Target, a glutaredoxin domain-containing protein from Chloroflexota: MANIIVYGTEWCGGTRRVKRLLSENDLEFDYIDIDKDKIGEELVKQTNKGYRSVPTIFLPDGTTLTEPSNEKLKTTLVEIGLI

Starting antibody Fv (heavy-chain residues prefixed H:, light-chain L:, target residues unprefixed; each chain numbered sequentially): VH: EVQLVESGAEVKKPGSSVKVSCKASGGSSRRPAGSWVRQAPGQGLEWMGRIAGVLGGTRYAQKFQGRVTITADESTSTAYMELSSLRSEDTAVYYCARNDVDSGISGFAYWGQGTTVTVSS VL: QSALTQPASVSGSLGQSVTISCTGTSSDIGGYNKVSWYQQHPGKAPNLMIYDTTRISGVSNRFSGSKSGNTASLTISGLQAEDEADYYCSSRRFNRDRVFGGGTKLTVL

Predicted complex (target, then binder):
């Protein structure tokens, strides 16, 4: 089973919000700063029709979420059985 | 810096229940402790379960399923662990613990001082 | 019975190095799971030293963690008397339950 992966940037409030929500709910994740990781940046662009949309989150079931609301993220995590 | 302070030692009879509290203070977040870990005398650490943040979802280790209840009260920054149907094997030190949410590190950066629960007839 | 296997004890002389192993299954360690290491002195709560391969802030660079296959290792170099303690590894089963190793008593000779 794959890990949760958060692609984001240090300047992005949405990235910080997602990382905090995952940590507050006892969920482990990998964080990739796309300002420092060119391969990660390209994956984000491929996922988002060429845009550098952050945060972009890859979930263990293969689901990808781009800039999700807290409610969408929470609902998705419940649906896949992580919370 | 976050500090977790647990309730005092307890002596219990078999078949009864115990409820241990854990109050969080200090630091940038006073979120209640999420996890409980116990340690029987001379034994290792044993994860019991946790309650997730403000969502309140619980997960319990299979060994304790049906006997443990973990709750949290955010207004007082206090978490509770209740263990029912106590046996002599439940004699242990009970720790509350949580991660540092600001660092993103999942390991338990913060621990209570431990609450000794003794179960004897 | 612990899901993660550690040696019951290890020893080393002052100034030397020791390595403590922690072995599990692919669902415990070998997958994408991250292993944490805790130090516990007698009568005290555990203290987080290593998360995955990252030393926790304030932990001496004499402590290092690594992982290969289904085995994680804690290496302590330049042994000091204060390193004498119990050491536990811990991991998570696919972001669910946490598990601890059985613990290793380190004796500094």
């Amino acid at each position: 089973m794959a890990n949760i992966i958060v692609y984001g940037t240090e300047w992005c409030g949405g990235t910080r919000r997602v990382k905090r929500l995952l940590s507050e709910n006892d969920l482990e994740f990998d964080y990739i700063d796309i300002d420092k990781d060119k391969i990660g940046e390209e994956l984000v662009k491929q996922t988002n029709k060429g845009y550098r949309s952050v945060p972009t989150i890859f979930l263990p079931d293969g689901t990808t979420l781009t800039e999700p609301s807290n409610e969408k993220l929470k609902t998705t995590l419940v649906e896949i059985g992580l919370i | 810096e976050v500090q977790l302070v647990e309730s005092g030692a307890e002596v219990k009879k078999p078949g009864s229940s115990v409820k241990v509290s854990c109050k969080a203070s200090g630091g940038s977040s006073r979120r209640p402790a999420g996890s409980w870990v116990r340690q029987a005398p001379g034994q290792g650490l044993e994860w019991m379960g946790r309650i997730a943040g403000v969502l309140g979802g619980t997960r319990y280790a299979q060994k304790f399923q049906g006997r443990v209840t973990i709750t949290a009260d955010e207004s007082t920054s206090t978490a509770y662990m209740e263990l029912s149907s106590l046996r002599s094997e439940d004699t242990a030190v009970y720790y509350c613990a949580r991660n540092d949410v600001d660092s993103g590190i999942s390991g338990f950066a913060y621990w209570g001082q431990g609450t000794t629960v003794t179960v004897s007839s | 019975q612990s899901a993660l296997t550690q040696p019951a004890s290890v020893s080393g002389s002052l100034g030397q190095s020791v390595t403590i192993s922690c072995t599990g299954t692919s669902s415990d360690i070998g997958g994408y799971n991250k292993v944490s290491w805790y130090q516990q002195h007698p009568g005290k709560a555990p203290n987080l030293m290593i998360y995955d391969t990252t030393r926790i802030s304030g932990v001496s660079n004499r402590f290092s963690g690594s992982k290969s296959g289904n085995t994680a290792s804690l290496t302590i170099s330049g042994l000091q008397a204060e390193d004498e303690a119990d050491y536990y590894c811990s991991s998570r089963r696919f972001n669910r339950d946490r598990v601890f190793g059985g613990g290793t008593k380190l004796t500094v000779l």

All structures and binding outcomes described here were computational predictions, and none was measured.

## Step 1

With L:Tyr32→Leu, L:Lys34→Ile, L:Phe94→Val and L:Asn95→Lys, the variant ranked far lower than the starting design. Originally, both aromatic residues lay against the target's N terminus, L:Lys34 formed a salt bridge with Asp30, and L:Asn95 hydrogen-bonded to the Glu28 backbone. The variant could not be placed reliably, so its contacts were unknown, although isoleucine cannot form a salt bridge. The starting sequence remained the working design.

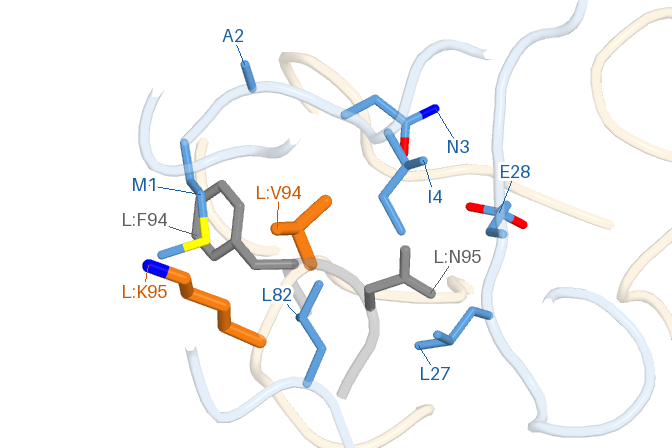
L:Asn95→Lys and L:Phe94→Val overlaid on the earlier pose near Met1, Leu27 and Glu28, with old side chains gray, new ones orange and target residues blue. The close-ups each come from a single predicted structure, whose polar contacts are dashed; the text follows the consensus of the predictions, so the two can differ.

## Step 2

L:Asn95→Ile alone was far inferior by the score and was discarded. This CDR-L3 asparagine had rested against Leu27 and Glu28 while bonding to the latter's backbone. Again no dependable pose emerged, but a branched hydrocarbon cannot replace an amide's hydrogen bond, which suggested that this bond helped anchor the loop.

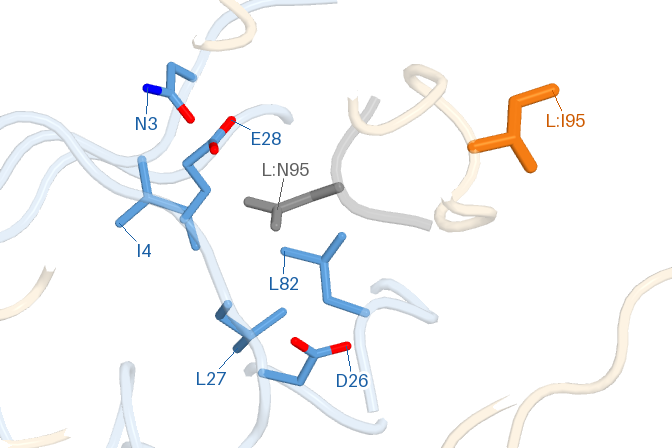
L:Asn95→Ile overlaid on the earlier pose beside Asp26, Leu27 and Glu28.

## Step 3

H:Gly104→Asp was predicted to stabilize the complex and entered the working design. The CDR-H3 glycine had only grazed Ser23 and Phe29, whereas aspartate packed against Phe29 and formed a salt bridge with Lys19. The H:Ser103 backbone also gained a bond to Ser23. These additions apparently outweighed the loss of the H:Gly53 backbone bond to Glu24 and the H:Leu55 contact with Ile83.

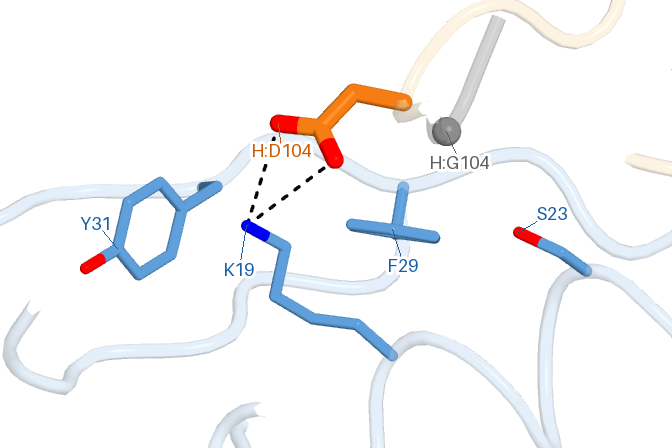
H:Gly104→Asp with Lys19, Ser23, Phe29 and Tyr31.

## Step 4

L:Phe94→Asn left the ranking essentially unchanged and was not adopted. The ring had packed against Met1, which the smaller amide scarcely reached. Elsewhere, H:Gly53 regained its bond to Glu24 and H:Arg59 lost one to the Gly81 backbone. Aromatic packing on Met1 therefore seemed dispensable.

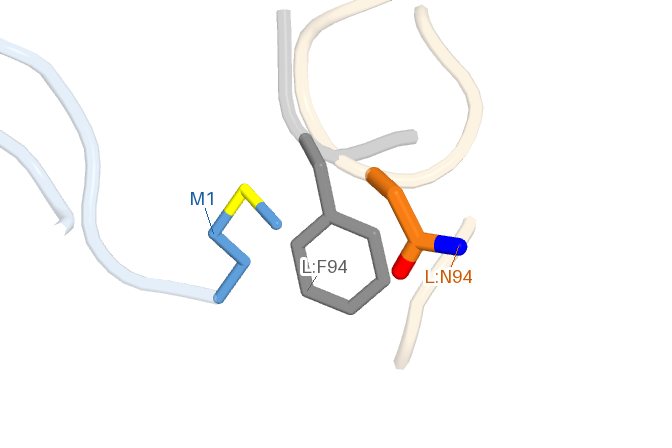
L:Phe94→Asn next to Met1.

## Step 5

H:Leu55→Tyr with L:Arg96→Val was about equal by the score, and neither mutation was kept. Tyrosine in CDR-H2 lay against Lys74, as leucine had. Valine packed on Leu82, where arginine had only skimmed Ile80, Gly81 and Leu82. Any benefit may have been offset by the loss of the H:Arg50 salt bridge to Asp26 and of light-chain packing on Glu28 and Met1.

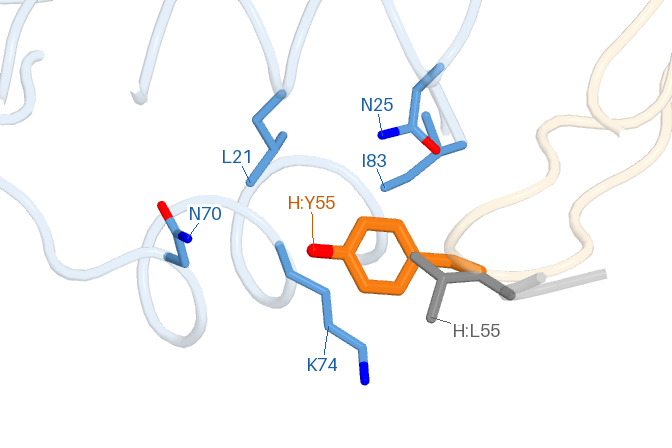
H:Leu55→Tyr near Leu21, Asn25, Lys74 and Ile83.

## Step 6

On introducing H:Asn99→Asp, H:Val101→Leu, H:Ser106→Tyr and L:Arg96→Lys, the modelled interface deteriorated sharply, and the set was rejected. The antibody shifted on the target. H:Leu101 met Lys19 and Arg20 instead of Ser23 and Glu24, and H:Tyr106 met Ser23 and Phe29 instead of Glu28. H:Asp99 still bonded to Ser23, L:Lys96 had no stable partner, and the H:Asp102 salt bridge to Arg20 disappeared. Extra bulk in CDR-H3 or a negative charge near Asp26 could have contributed, but the effects were not separable.

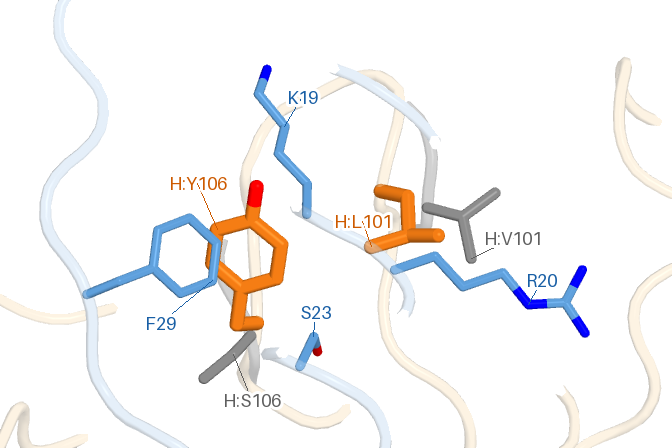
H:Val101→Leu and H:Ser106→Tyr with Lys19, Arg20, Ser23 and Phe29, the old binder overlaid on the new pose.

## Step 7

A variant carrying H:Gly53→Pro, L:Arg92→Tyr, L:Phe94→Asn and L:Asn95→Phe was predicted to bind much more weakly and was dropped. L:Tyr92 hydrogen-bonded to Asp26 but could not reproduce arginine's salt bridge, and the bridge from H:Arg50 was lost too. L:Phe95 lay along Met1, Ala2 and Asn3, giving up the Glu28 backbone bond. H:Pro53, like glycine, made only marginal contact, as did L:Asn94. The losses at Asp26 and Glu28 offered the likeliest explanation.

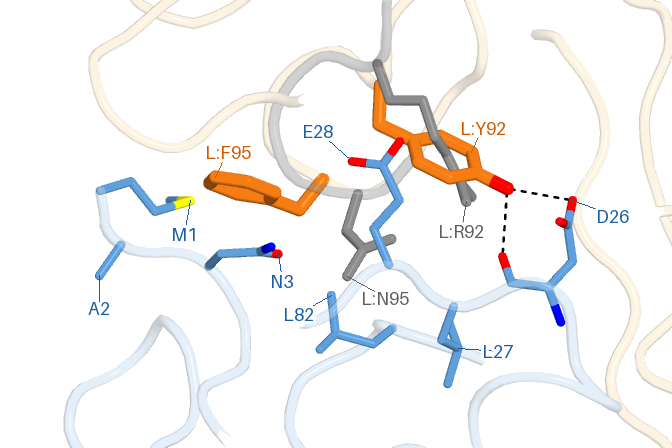
L:Asn95→Phe and L:Arg92→Tyr with Met1, Asn3, Asp26 and Glu28.

## Step 8

H:Asn99→Arg ranked lower, leaving the working design unaltered. Asparagine in CDR-H3 had bonded to the Ser23 backbone. Arginine instead packed on Ser23, paired with Asp26 and bonded to the Leu27 backbone. As in step 4, H:Gly53 gained a bond and H:Arg59 lost one. These apparently richer contacts did not explain the decline.

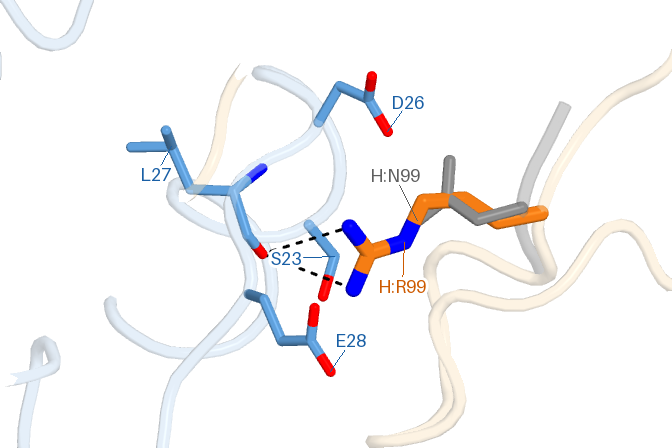
H:Asn99→Arg with Ser23, Asp26, Leu27 and Glu28.

## Step 9

Together, H:Leu55→Tyr, H:Asn99→Arg, L:Tyr32→Ser and L:Phe94→Asn gave a variant predicted to bind more tightly, and all four were carried forward. H:Tyr55 extended leucine's Lys74 contact to Leu21 and Asn25, and its backbone and that of H:Gly56 bonded to Asn25. H:Gly53 recovered its bond to Glu24, H:Arg99 repeated its step 8 contacts, and L:Asn94 packed on Met1. In CDR-L1, serine bonded to the backbones of Met1 and Asn3, where tyrosine had simply leaned on Asn3.

The other three mutations had brought no gain in earlier settings, but L:Tyr32→Ser was never tested alone. The benefit could thus have come from the small hydroxyl side chain reaching the target backbone, or from the combination.

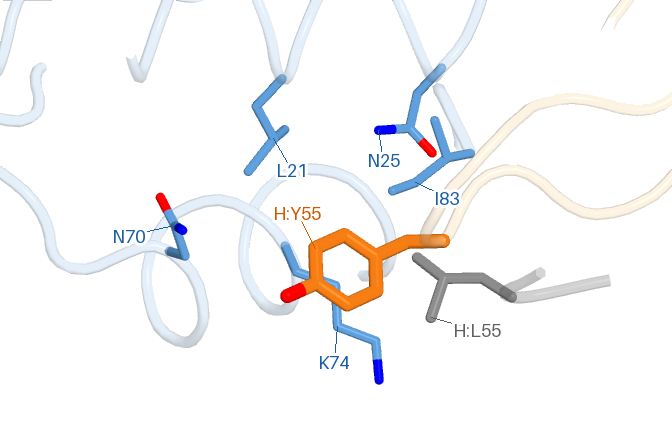
H:Leu55→Tyr among Leu21, Asn25, Asn70, Lys74 and Ile83.

## Step 10

The set H:Arg50→Asn, H:Gly56→Asn, H:Arg99→Tyr and L:Asn95→His was predicted to destabilize the complex greatly and was not retained. Both arginine salt bridges to Asp26 gave way to hydrogen bonds from neutral side chains, probably a poorer match for the carboxylate. The backbone bonds from H:55 and H:56 to Asn25 vanished. L:His95 touched Asn3 and bonded to Glu28, but no longer to its backbone. No single loss could be assigned the blame.

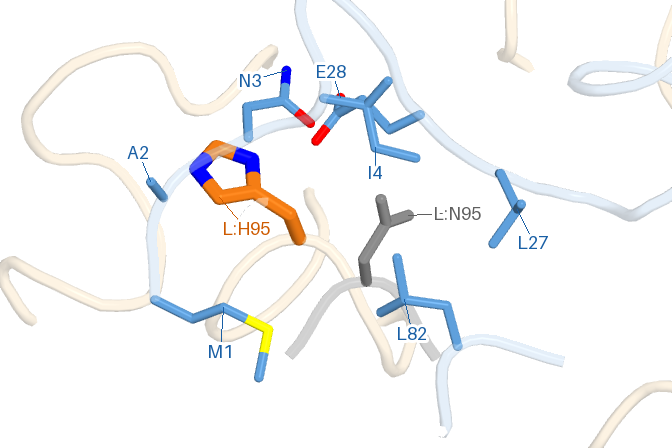
L:Asn95→His near Asn3, Leu27 and Glu28.

## Step 11

H:Arg30→Ser with L:Asn33→Ser was superior by the score, and this variant became the working design. H:30, in CDR-H1, had no persistent target contact before or after, and L:33, in CDR-L1, only brushed Glu28 in either form. L:Arg92 gained packing on Glu28, while H:Ser106 lost a hydrogen bond to it. The contacts gave no clear reason for the gain, which may have arisen indirectly through loop conformation or charge.

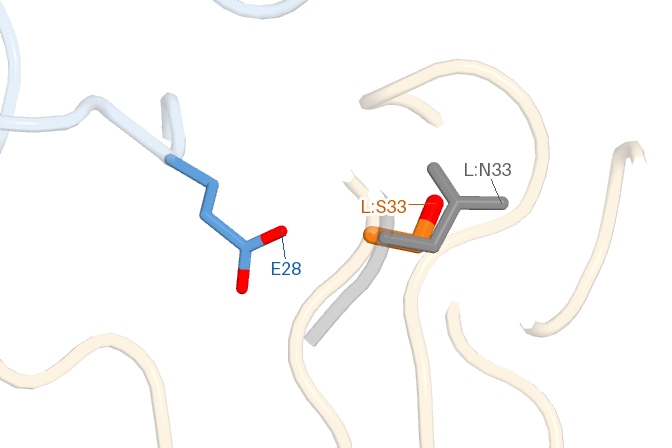
L:Asn33→Ser beside Glu28.

## Step 12

After H:Tyr55→Leu and H:Arg99→Val, the modelled interface deteriorated, so tyrosine and arginine stayed. Leucine touched Ile83 in place of Asn25 and Lys74. Valine, short and uncharged, hardly reached Ser23 and lost the links to Asp26 and Leu27. The light chain also lost bonds from L:Ser32 to Asn3 and from L:Asn95 to Glu28, suggesting that the disturbance spread across the interface.

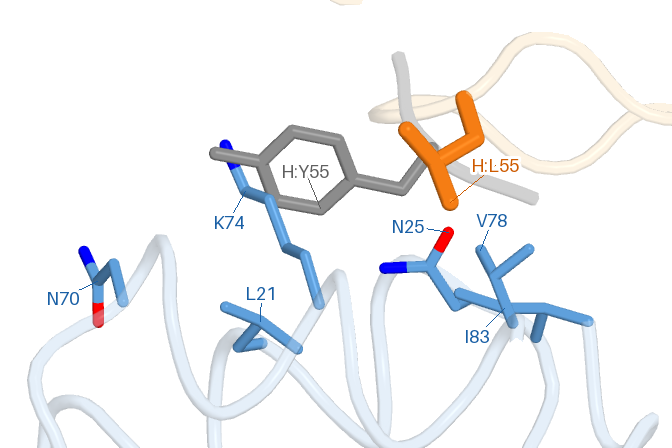
H:Tyr55→Leu with Asn25, Lys74, Val78 and Ile83.

## Step 13

H:Gly107→Ala ranked level with the working design and was not taken up. Neither residue engaged the target consistently, so this CDR-H3 position appeared to tolerate a methyl group without profiting from it.

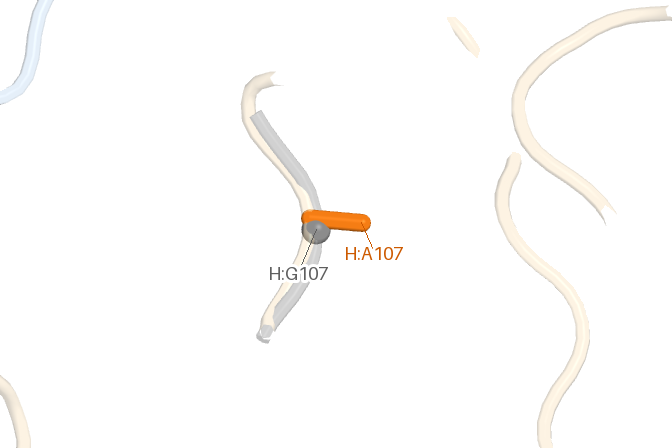
H:Gly107→Ala, with no target residue near enough to be drawn.

## Step 14

L:Tyr51→His was predicted to weaken binding, and the framework tyrosine was retained. Both side chains hydrogen-bonded to Glu28, but the surrounding contacts changed. Packing of H:Val101 on Arg20 and H:Ser106 on Glu28 was lost, as was the L:Ser32 bond to Asn3, while new contacts formed with Glu28, Phe29 and Tyr31. The shorter histidine may have kept its bond at the expense of the fit elsewhere.

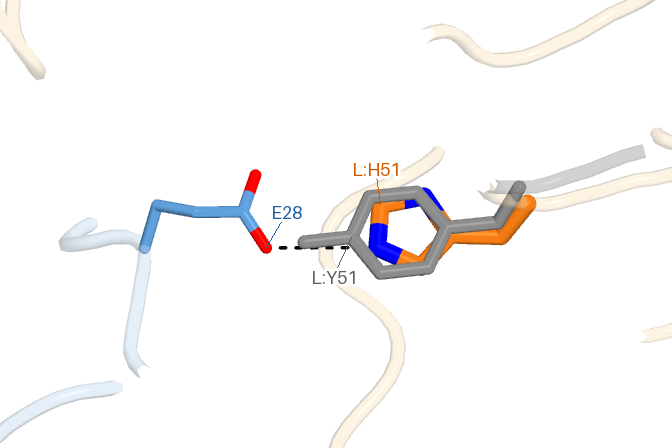
L:Tyr51→His beside Glu28.

## Step 15

H:Tyr55→Phe made no appreciable difference by the score, and tyrosine was kept. Phenylalanine preserved the backbone bond to Asn25 and the packing on Asn25 and Lys74, and also touched Leu21 and Ile83. The tyrosine hydroxyl thus appeared unnecessary.

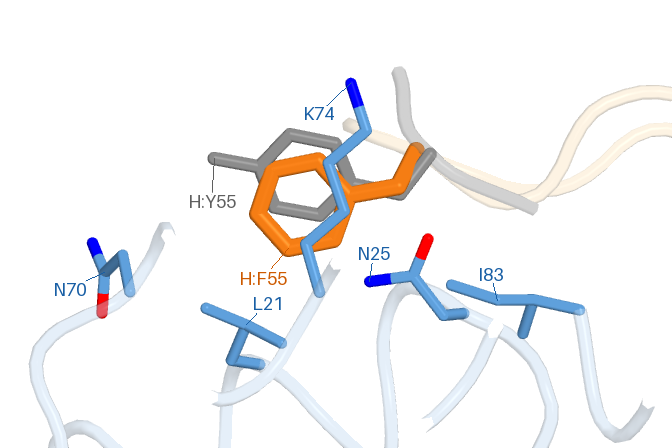
H:Tyr55→Phe with Leu21, Asn25, Lys74 and Ile83.

## Final design

The best design came from step 11 and ranked far higher than the start, with a confidently predicted interface. It carried H:Arg30→Ser, H:Leu55→Tyr, H:Asn99→Arg, H:Gly104→Asp, L:Tyr32→Ser, L:Asn33→Ser and L:Phe94→Asn.

Final sequence: VH: EVQLVESGAEVKKPGSSVKVSCKASGGSSSRPAGSWVRQAPGQGLEWMGRIAGVYGGTRYAQKFQGRVTITADESTSTAYMELSSLRSEDTAVYYCARRDVDSDISGFAYWGQGTTVTVSS VL: QSALTQPASVSGSLGQSVTISCTGTSSDIGGSSKVSWYQQHPGKAPNLMIYDTTRISGVSNRFSGSKSGNTASLTISGLQAEDEADYYCSSRRNNRDRVFGGGTKLTVL

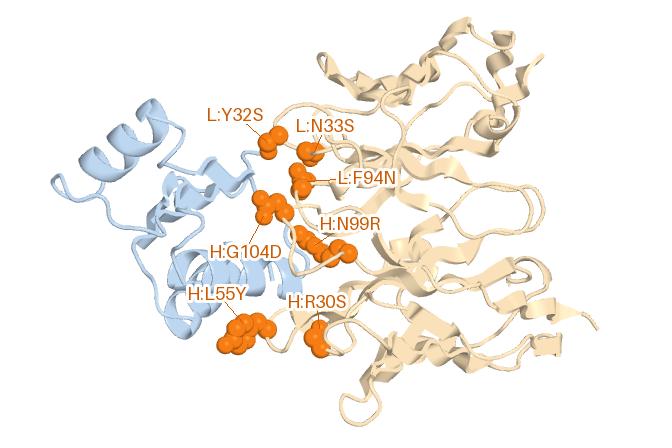
The final complex, with the target pale blue, the binder pale orange and side chains differing from the start as orange spheres.

The predictions favored a binder that matched the charges along the target from Lys19 to Asp30. Basic H:Arg50, H:Arg99, L:Arg92 and L:Arg98 surrounded Asp26, and L:Lys34 paired with Asp30, although H:Arg99 was unfavorable when introduced alone. Acidic H:Asp102 and H:Asp104 met Arg20 and Lys19 on the helix, and H:Gly104→Asp was the only mutation shown to help by itself.

They also favored hydrogen bonding around Glu28, with asparagine at L:95 for its backbone and tyrosine at L:51. Less cleanly isolated were serine at L:32 facing the N terminus and an aromatic ring at H:55 against Asn25 and Lys74. L:94 and H:107 tolerated the substitutions tested singly. The predictions argued against replacing L:Asn95, since every such variant ranked far lower, and against combinations that removed salt bridges to Asp26 or enlarged H:101 and H:106.